The binder covers a patch on an FkbM family methyltransferase from Xanthobacter where two helical stretches, parts of the strands and the neighbouring loops present a mixture of charged and nonpolar side chains. It is a nanobody (VHH) of 118 residues. All structures and binding changes described here are computational predictions, and none is an experimental observation.

Target sequence: MGAAVLADDGGRVINPSHHERGLVAAWLGNAVGTFVDVGAGDPIRGNQTYHLELNGWKGLLIEPSVELAKALETTRKSPVVPVACAGPGAPDTLQLWLLGWEARSHLFPGDQPSGMIRVAARTLDDILAEAGITSFDFLSVDVGGTEADVLSGFTASRFKPRLILVDDRVNFGRSRRLLRAHGYVPVRRTGHNAWFVPRRLARIALADRMTLAWHYGPARLTRRLMRRVMV

Starting binder sequence: QVQLQESGGGLVQAGGSLRLSCAASGSNLRYSKMGWYRQAPGKEREFVAAIKVVGITKYADSVKGRFTISRDNAKNTVYLQMNSLKPEDTAVYYCAVEQIFNYDDKYWGQGTQVTVSS

Structure prediction before any mutation:
């Protein structure tokens, strides 16, 4: 069913996994809502919120890369905030590695950055307050390794999104603890994203229980030890 | 409550220049798309220019090359530099700011009159 219909004739669209985007849309339901997309990235390809925008959702796109922020402003209807999200106490500017048009604080093995840029840094709480946002429905956090820093500047219990997707590749334990402190619990994992919802809204299907147990339960310790050895 | 106040209008001879300003209060607009519209007597309000956060601009065909929109986020202000003015530019000029999460709706200023004499 069609929330992910990409009627975009303006560029080459590589259809990412329809499964994850379809599951997100199903969880969010049919009513049009609002989103905040931290690390918005490419305006269309692999984008977590473009299909929602096409279906009438309103949003805020946060992206520190100058080139990606310009592409977002050209292509998307949602406002673009050209800053990096950082934790409380971070400097007012950050230096980020450039990887093509992407800008990140973290480098994975095999990354070959072409340089560094200096960007403005703000906490997510400050960005939301300055934008006049008091609540919203869906948060996507995918900033290439510093998700826990983003979450350390975000008071989830104040803004009360009903779904948060967080890339779980780096420092996930800290991300989980930060969100638990605001009453958010993991309910699903798809691709590299952990799904968090307010505890009162948590409903976990049997298949998702097995996936969560595999990735975040007792077997997680063994896999973490294997990753440390193989790095 | 967002409030927008335009200034800088007036009477000018054809070929002349004016600079309009729109100062905002009641909200920080650094993350908003801002623009100018105009309405001549007996006509519908029409788009003039818009500026987005990272500086991408759009202009109506009738003003391209003559008008320049700019913004100063520190002063919470948007500007419209109008050069080579023509009598057909005579209108009330309105500042507009898109609402975040409701960008089909806009906040509007009260307007400033621009009159271009031949």
């Amino acid at each position: 069913m069609g929330a992910a219909v990409l009627a975009d004739d303006g560029g080459r669209v590589i259809n990412p996994s329809h499964h994850e985007r379809g599951l997100v849309a199903a969880w969010l339901g049919n009513a049009v809502g609002t989103f905040v997309d931290v690390g918005a990235g490419d305006p269309i390809r692999g984008n977590q919120t473009y299909h929602l925008e096409l279906n009438g959702w309103k949003g805020l796109l946060i992206e520190p890369s100058v080139e990606l922020a310009k592409a977002l402003e050209t292509t998307r209807k949602s406002p673009v905030v050209p800053v990096a999200c950082a934790g409380p106490g971070a400097p007012d500017t950050l230096q980020l590695w450039l990887l093509g048009w992407e800008a990140r604080s973290h480098l994975f093995p095999g990354d070959q950055p072409s340089g560094m840029i200096r960007v403005a840094a703000r906490t997510l709480d400050d960005i939301l307050a300055e934008a006049g946002i008091t609540s919203f429905d869906f948060l996507s956090v995918d900033v290439g390794g510093t998700e826990a820093d983003v979450l350390s500047g975000f008071t989830a219990s104040r803004f009360k999104p009903r779904l948060i997707l967080v890339d779980d590749r780096v420092n996930f334990g800290r991300s989980r603890r930060l969100l638990r402190a605001h009453g958010y619990v993991p309910v699903r994992r798809t691709g590299h994203n952990a799904w968090f919802v307010p505890r009162r809204l948590a409903r976990i299907a049997l298949a998702d229980r097995m996936t969560l147990a595999w990735h975040y339960g007792p077997a997680r310790l063994t896999r973490r030890l294997m990753r440390r050895v193989m790095v | 409550q967002v409030q927008l106040q335009e200034s800088g209008g007036g009477l000018v001879q054809a070929g002349g220049s004016l600079r309009l300003s729109c100062a905002a209060s009641g909200s920080n607009l650094r993350y908003s798309k801002m623009g100018w519209y105009r309405q001549a007597p007996g006509k519908e309000r029409e788009f003039v220019a818009a500026i987005k956060v990272v500086g991408i601009t759009k202009y109506a065909d009738s003003v391209k090359g003559r008008f320049t929109i700019s913004r100063d986020n520190a002063k919470n202000t948007v500007y419209l530099q109008m050069n080579s003015l023509k009598p057909e530019d005579t209108a009330v000029y309105y500042c507009a700011v898109e609402q975040i999460f409701n960008y089909d709706d806009k906040y509007w200023g009260q307007g400033t009159q621009v009159t271009v004499s031949s």

Residues are numbered sequentially along each chain, without an antibody numbering scheme. In the starting design, CDR1 places Tyr31 against target Val81 and the helix bearing Glu130, with binder Arg30 near the likewise positive target Arg122. In CDR2, Lys52, Val53, Val54 and Ile56 gather around target Glu73. In CDR3, Ile100, Phe101 and Tyr103 lie across the target's strands and loops. Each variant is made from, and compared with, the current lead, meaning the best design so far.

V54A likely makes the binder neither tighter nor looser than the starting design, according to the prediction. Val54 in CDR2 rests against target Ala69, Lys70, Glu73 and Pro82, and its backbone forms a hydrogen bond to Glu73. Alanine keeps that bond and the packing with Ala69 and Glu73 but no longer reaches Lys70 or Pro82. Meanwhile, the backbone of binder Ile56 gains a hydrogen bond to target Glu73, which may offset the lost packing. The starting design remains the current lead.

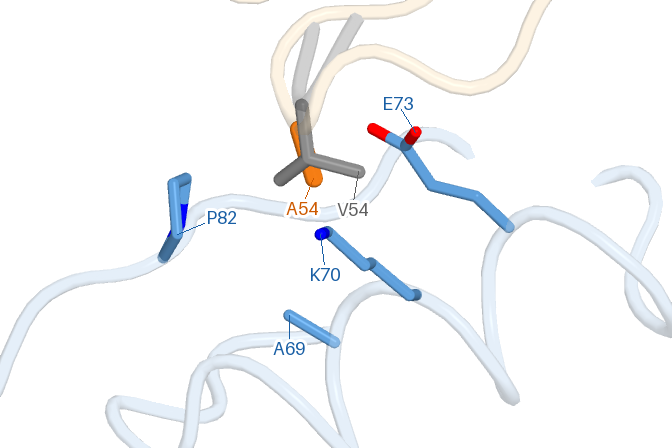
Mutation V54A is shown with the old side chain in gray, the new one in orange, and target Ala69, Lys70, Glu73 and Pro82 in blue. Here and below, any dashes link polar atoms that lie close in one sampled model; a bond that most other predictions lack is treated as absent in the text.

It seems from the model that F101K, when placed in the current lead, is highly unfavorable to binding. The Phe101 ring in CDR3 lies against target Thr34, Lys58 and Gly59 in the strands and Ile133 and Phe136 in a loop. With lysine, the binder cannot be placed on the target with confidence, so its new contacts are unknown. A charged amine is probably a poor substitute for a ring on this largely nonpolar surface, particularly beside target Lys58. Phe101 is retained.

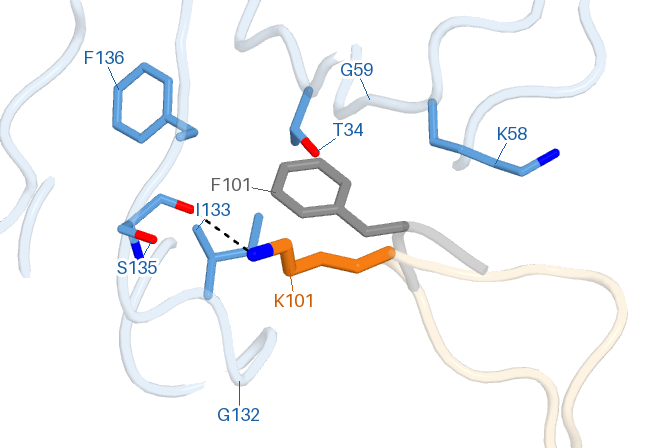
Mutation F101K is shown with target Thr34, Lys58, Gly59, Ile133 and Phe136.

Following V54R, the binder is predicted to bind the target more weakly. Arginine preserves the backbone hydrogen bond to target Glu73 and the packing with Ala69, Glu73 and Pro82, but loses contact with Lys70. The adjacent binder residue, Val53, also loses its backbone hydrogen bond to Glu73. Although a positive side chain might appear suited to a nearby glutamate, no salt bridge forms, and the long arginine may instead disturb the seating of CDR2. The mutation is dropped.

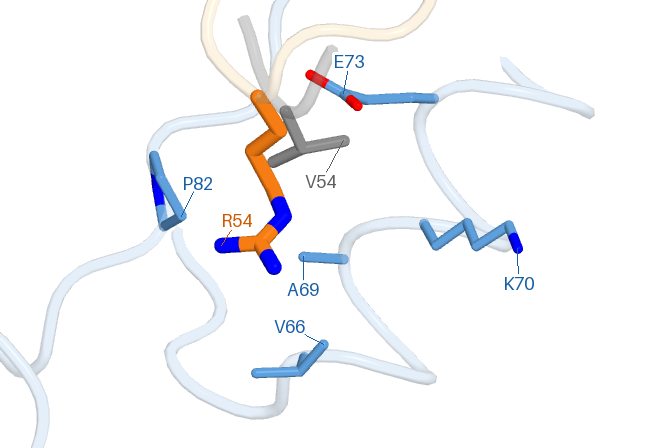
Mutation V54R is shown with target Val66, Ala69, Lys70, Glu73 and Pro82.

F101T is expected to make the nanobody a looser binder than the current lead. Of the target surface that phenylalanine covers, threonine reaches only Ile133, leaving Thr34, Lys58, Gly59 and Phe136 behind. Binder Ile100 also loses its packing against target Ile133. A short, partly polar side chain apparently cannot bridge the strands and the loop as the ring does, and the lead is unchanged.

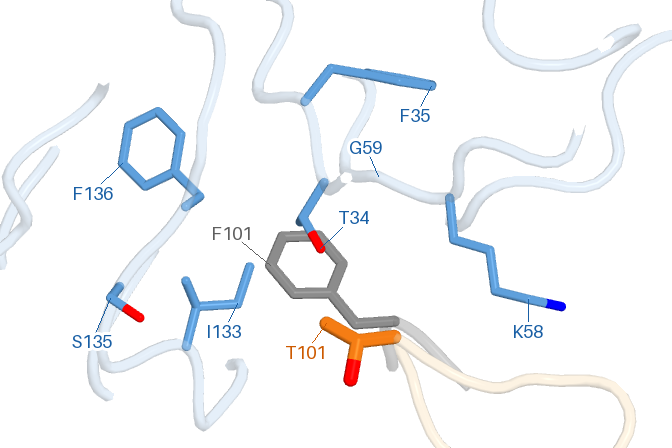
Mutation F101T is shown with target Thr34, Phe35, Lys58, Gly59, Ile133 and Phe136.

In the model, F101Y appears strongly unfavorable to binding. Tyrosine differs from phenylalanine only by a hydroxyl at the tip of the ring, yet the packing against target Thr34, Lys58, Gly59, Ile133 and Phe136 gives way to a complex with no reliable arrangement. One plausible reading is that the site has neither room nor a hydrogen-bond partner for the hydroxyl, so that an aromatic ring alone is not sufficient. The lead keeps phenylalanine.

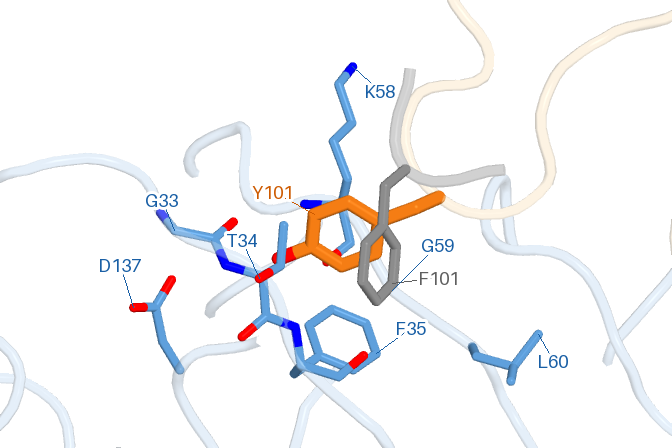
Mutation F101Y is overlaid on the current lead's pose, with target Thr34, Phe35, Lys58, Gly59, Leu60 and Asp137.

Following V54L, the binder is computed to bind about as strongly as before. Leucine reproduces the contacts of valine, touching target Ala69, Lys70, Glu73 and Pro82 and keeping the backbone hydrogen bond to Glu73. Together with the alanine variant, this suggests that binder position 54 accepts nonpolar side chains of different sizes, provided the CDR2 backbone stays engaged. With no clear gain, Val54 stays.

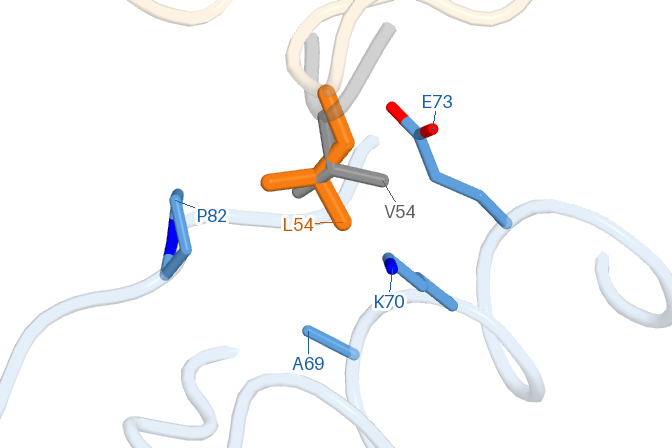
Mutation V54L is shown with target Ala69, Lys70, Glu73 and Pro82.

Y103N is predicted to make the binder much looser than the current lead. Tyr103 in CDR3 lies against target Lys58 and the loop residues Lys77, Ser78 and Pro79. A broad ring is well suited to resting on proline and on the hydrocarbon portions of lysines, and the small, polar asparagine probably cannot supply that surface. The variant yields no trustworthy binding geometry in which to check this, and it is not carried forward.

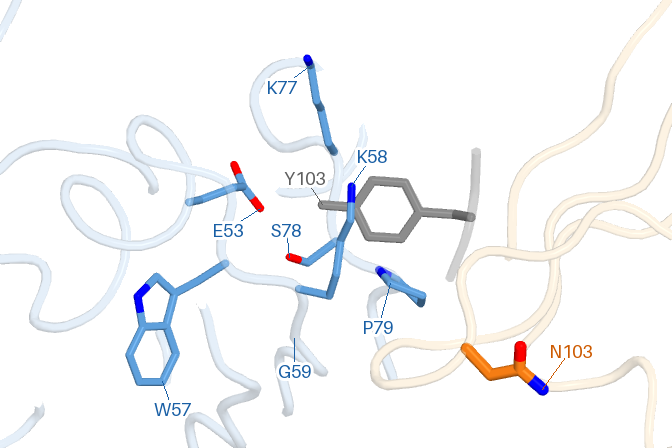
Mutation Y103N is overlaid on the current lead's pose, with target Lys58, Gly59, Lys77, Ser78 and Pro79.

It seems that Y31M, when modelled in the current lead, is very unfavorable to binding. Tyr31 in CDR1 contacts target Val81 and the helical residues Ile127, Glu130 and Ala131, and forms a hydrogen bond to Glu130. Methionine is hydrophobic but flexible, and has neither the flat ring nor the hydroxyl. The position of the mutated binder is uncertain, so the loss of either feature could be responsible. Tyr31 is retained.

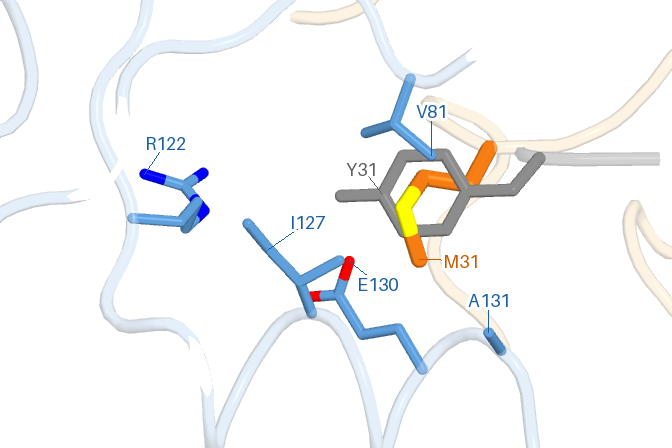
Mutation Y31M is shown with target Val81, Arg122, Ile127, Glu130 and Ala131.

Following V53T, the binder is predicted to bind the target more strongly. Val53 in CDR2 touches target Pro82 and bonds to Glu73 through its backbone. Threonine has nearly the same shape, with a hydroxyl in place of a methyl group. It gives up the Pro82 contact, keeps the backbone bond, and adds hydrogen bonds to target Glu73 and the backbone of Val80.

The rest of the loop also engages more closely: binder Val54 now touches target Val80, and the backbones of binder Gly55 and Ile56 bond to Glu73. The gain plausibly comes from satisfying polar groups that valine cannot. The V53T variant becomes the current lead.

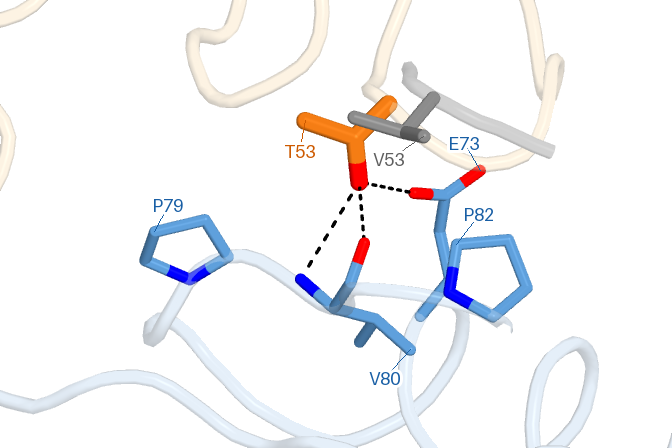
Mutation V53T is shown with target Glu73, Pro79, Val80 and Pro82.

F101I likely makes the binder far looser than this new lead, by the model's estimate. Isoleucine holds on to target Ile133 but loses the ring's contacts with Thr34, Lys58, Gly59 and Phe136. The effect spreads to the other loops, as binder Tyr31 parts from target Ile127 and Ala131, and binder Val54 from target Val80. Hydrophobicity alone thus seems insufficient at position 101, where a branched side chain may shift the way the whole binder sits. The mutation is dropped.

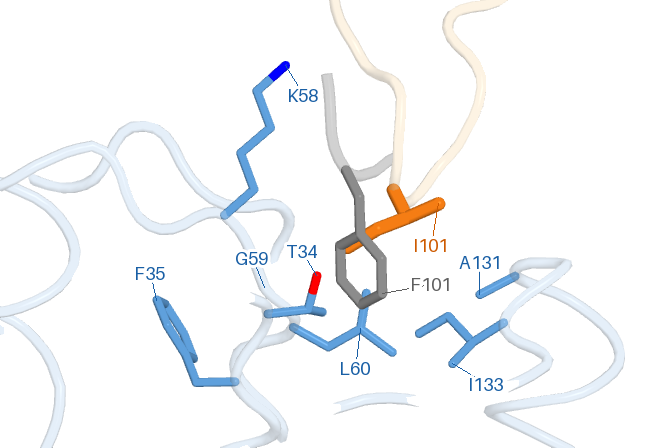
Mutation F101I is shown with target Thr34, Lys58, Gly59, Leu60, Ala131 and Ile133.

The prediction suggests that I100P, when placed in the current lead, is favorable to binding. In this lead, Ile100 of CDR3 rests on target Ile133, whereas proline only grazes Pro79, Ala131 and Ile133. These contacts do not explain the improvement. Proline restricts backbone rotation and might hold CDR3 in a shape that presents the neighbouring Phe101 well, although this is conjecture. The current lead now carries V53T and I100P.

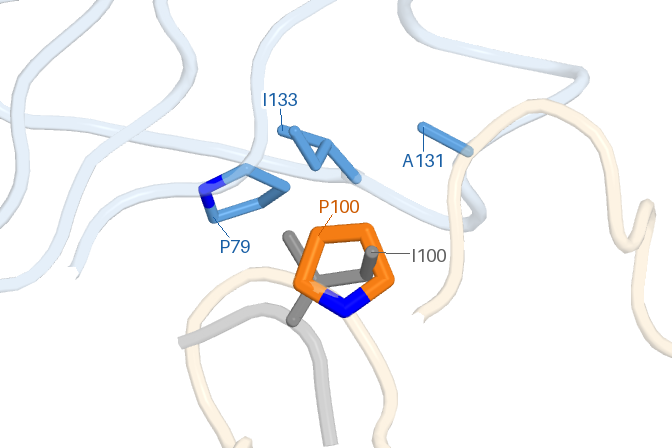
Mutation I100P is shown with target Pro79, Ala131 and Ile133.

Following F101R, the binder is expected to bind much more weakly. Arginine abandons the target residues that surround phenylalanine and touches only Gly132. Binder Val54 and Ile56 gain contact with target Lys70, and binder Pro100 with target Pro79. However, Val54 leaves target Val80, and the backbones of binder Gly55 and Ile56 lose their bonds to Glu73. As with lysine, a long, charged side chain appears unsuited to the ring's site, and the new packing does not compensate. Phe101 stays.

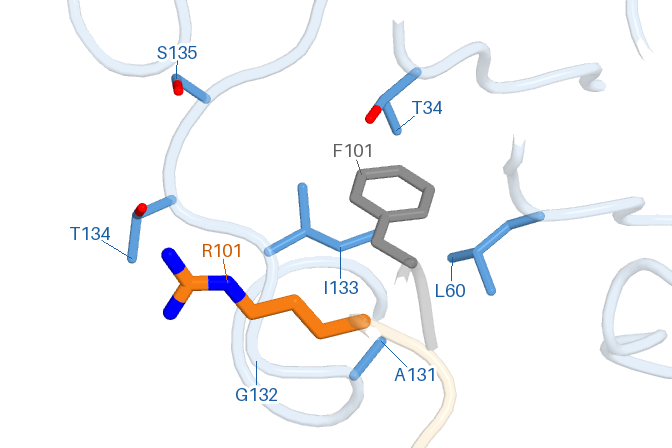
Mutation F101R is shown with target Thr34, Leu60, Ala131, Gly132 and Ile133.

I56V is computed to make the binder looser than the current lead. Ile56 in CDR2 lies against Glu73 and Thr74 on a target helix. Valine, shorter by one carbon, keeps both the packing and the backbone hydrogen bond with Glu73 but falls short of Thr74. The extra reach of isoleucine therefore seems useful in this lead, and Ile56 is retained.

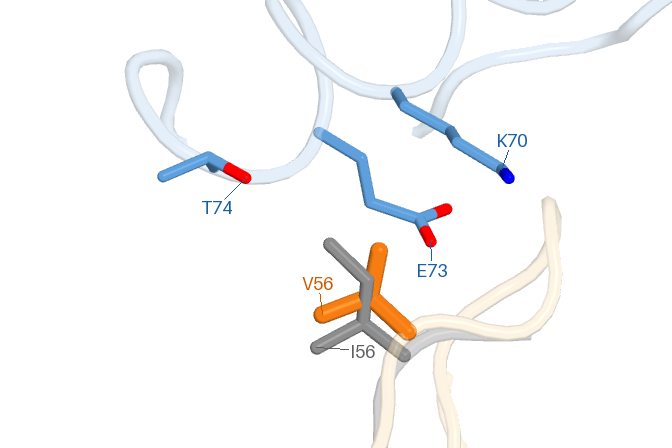
Mutation I56V is shown with target Lys70, Glu73 and Thr74.

It seems that T53F, when placed in the current lead, is favorable to predicted binding. Phenylalanine forfeits the threonine side chain's hydrogen bonds to target Glu73 and Val80, keeps the backbone bond to Glu73, and settles against Pro82. In CDR1, new backbone-to-backbone hydrogen bonds join binder Asn28 to target Gly132, and binder Leu29 and Arg30 to target Glu130. Some packing is lost, between binder Tyr31 and target Ile127 and between binder Val54 and target Ala69 and Val80.

The larger ring may tilt the binder so that CDR1 meets the target backbone. If so, threonine and phenylalanine help by different routes, one through local polar bonds and the other through packing and repositioning. Phe53 joins Pro100 in the current lead.

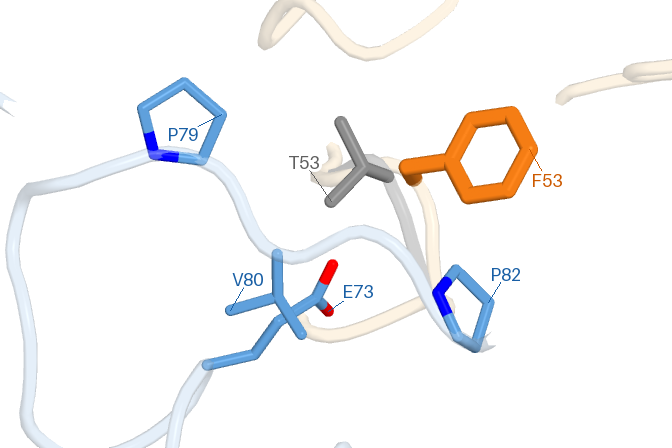
Mutation T53F is shown with target Glu73, Pro79, Val80 and Pro82.

Following Y31R, the modelled binding is far weaker. In the current lead, binder Tyr31 touches target Val81, Glu130 and Ala131 and still forms its hydrogen bond to Glu130. Arginine could in principle pair with that glutamate, but the model finds no dependable placement for the variant. Loss of the ring over Val81 and Ala131 is a likely cause, perhaps compounded by more positive charge near target Arg122. The lead is unchanged.

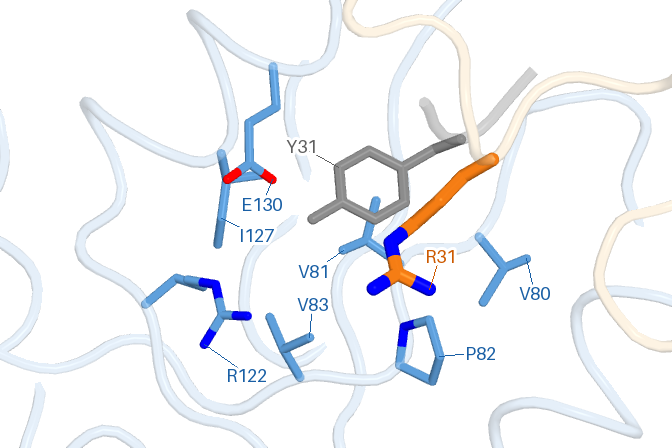
Mutation Y31R is shown with target Val81, Pro82, Arg122, Ile127 and Glu130.

Y31E is predicted to make the nanobody a much looser binder than the current lead. The tyrosine contacts with target Val81, Glu130 and Ala131 again give way to a complex too uncertain to interpret. Glutamate would bring a negative charge close to Glu130 and onto a partly nonpolar surface. Since neutral, positive and negative replacements all fare badly, the simplest inference is that the tyrosine itself matters more than charge. The mutation is not adopted.

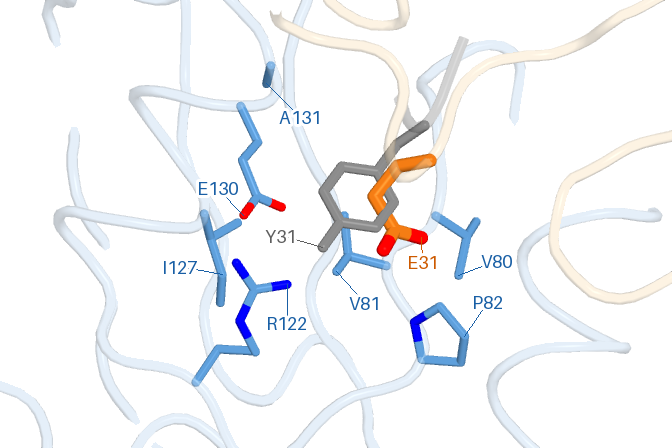
Mutation Y31E is shown with target Val81, Arg122, Ile127, Glu130 and Ala131.

The best design overall carries V53F, reached by way of threonine, and I100P. Its predicted binding is far better than that of the starting design, and its interface is modelled with confidence.

Final binder sequence: QVQLQESGGGLVQAGGSLRLSCAASGSNLRYSKMGWYRQAPGKEREFVAAIKFVGITKYADSVKGRFTISRDNAKNTVYLQMNSLKPEDTAVYYCAVEQPFNYDDKYWGQGTQVTVSS

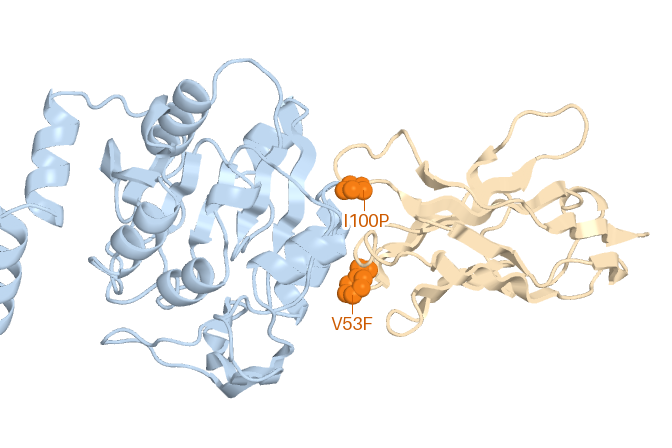
The whole final complex is shown with the target in pale blue, the binder in pale orange, and the side chains that differ from the start as orange spheres.

On this target, the predictions favor a binder that combines aromatic packing with backbone hydrogen bonds. Binder position 101 calls for phenylalanine against target Thr34, Lys58, Gly59, Ile133 and Phe136. Tyrosine is preferred at binder position 31, where it covers target Val81 and Ala131 and bonds to Glu130. It is also preferred over asparagine, the only alternative tried, at position 103, where in the final design it lies on target Lys58, Lys77 and Pro79 and bonds to Ser78 and the Gly59 backbone.

Around these anchors, the favored design directs the backbone of binder residues 53 to 56 toward target Glu73, and the CDR1 backbone toward target Glu130 and Gly132. Of the binder residues tried, phenylalanine does best at 53, isoleucine at 56 and proline at 100, while alanine, valine and leucine serve about equally at 54. The predictions argue against arginine at 54, shortening Ile56, removing the ring at 31 or 103, and placing a charged, branched or hydroxyl-bearing side chain at 101.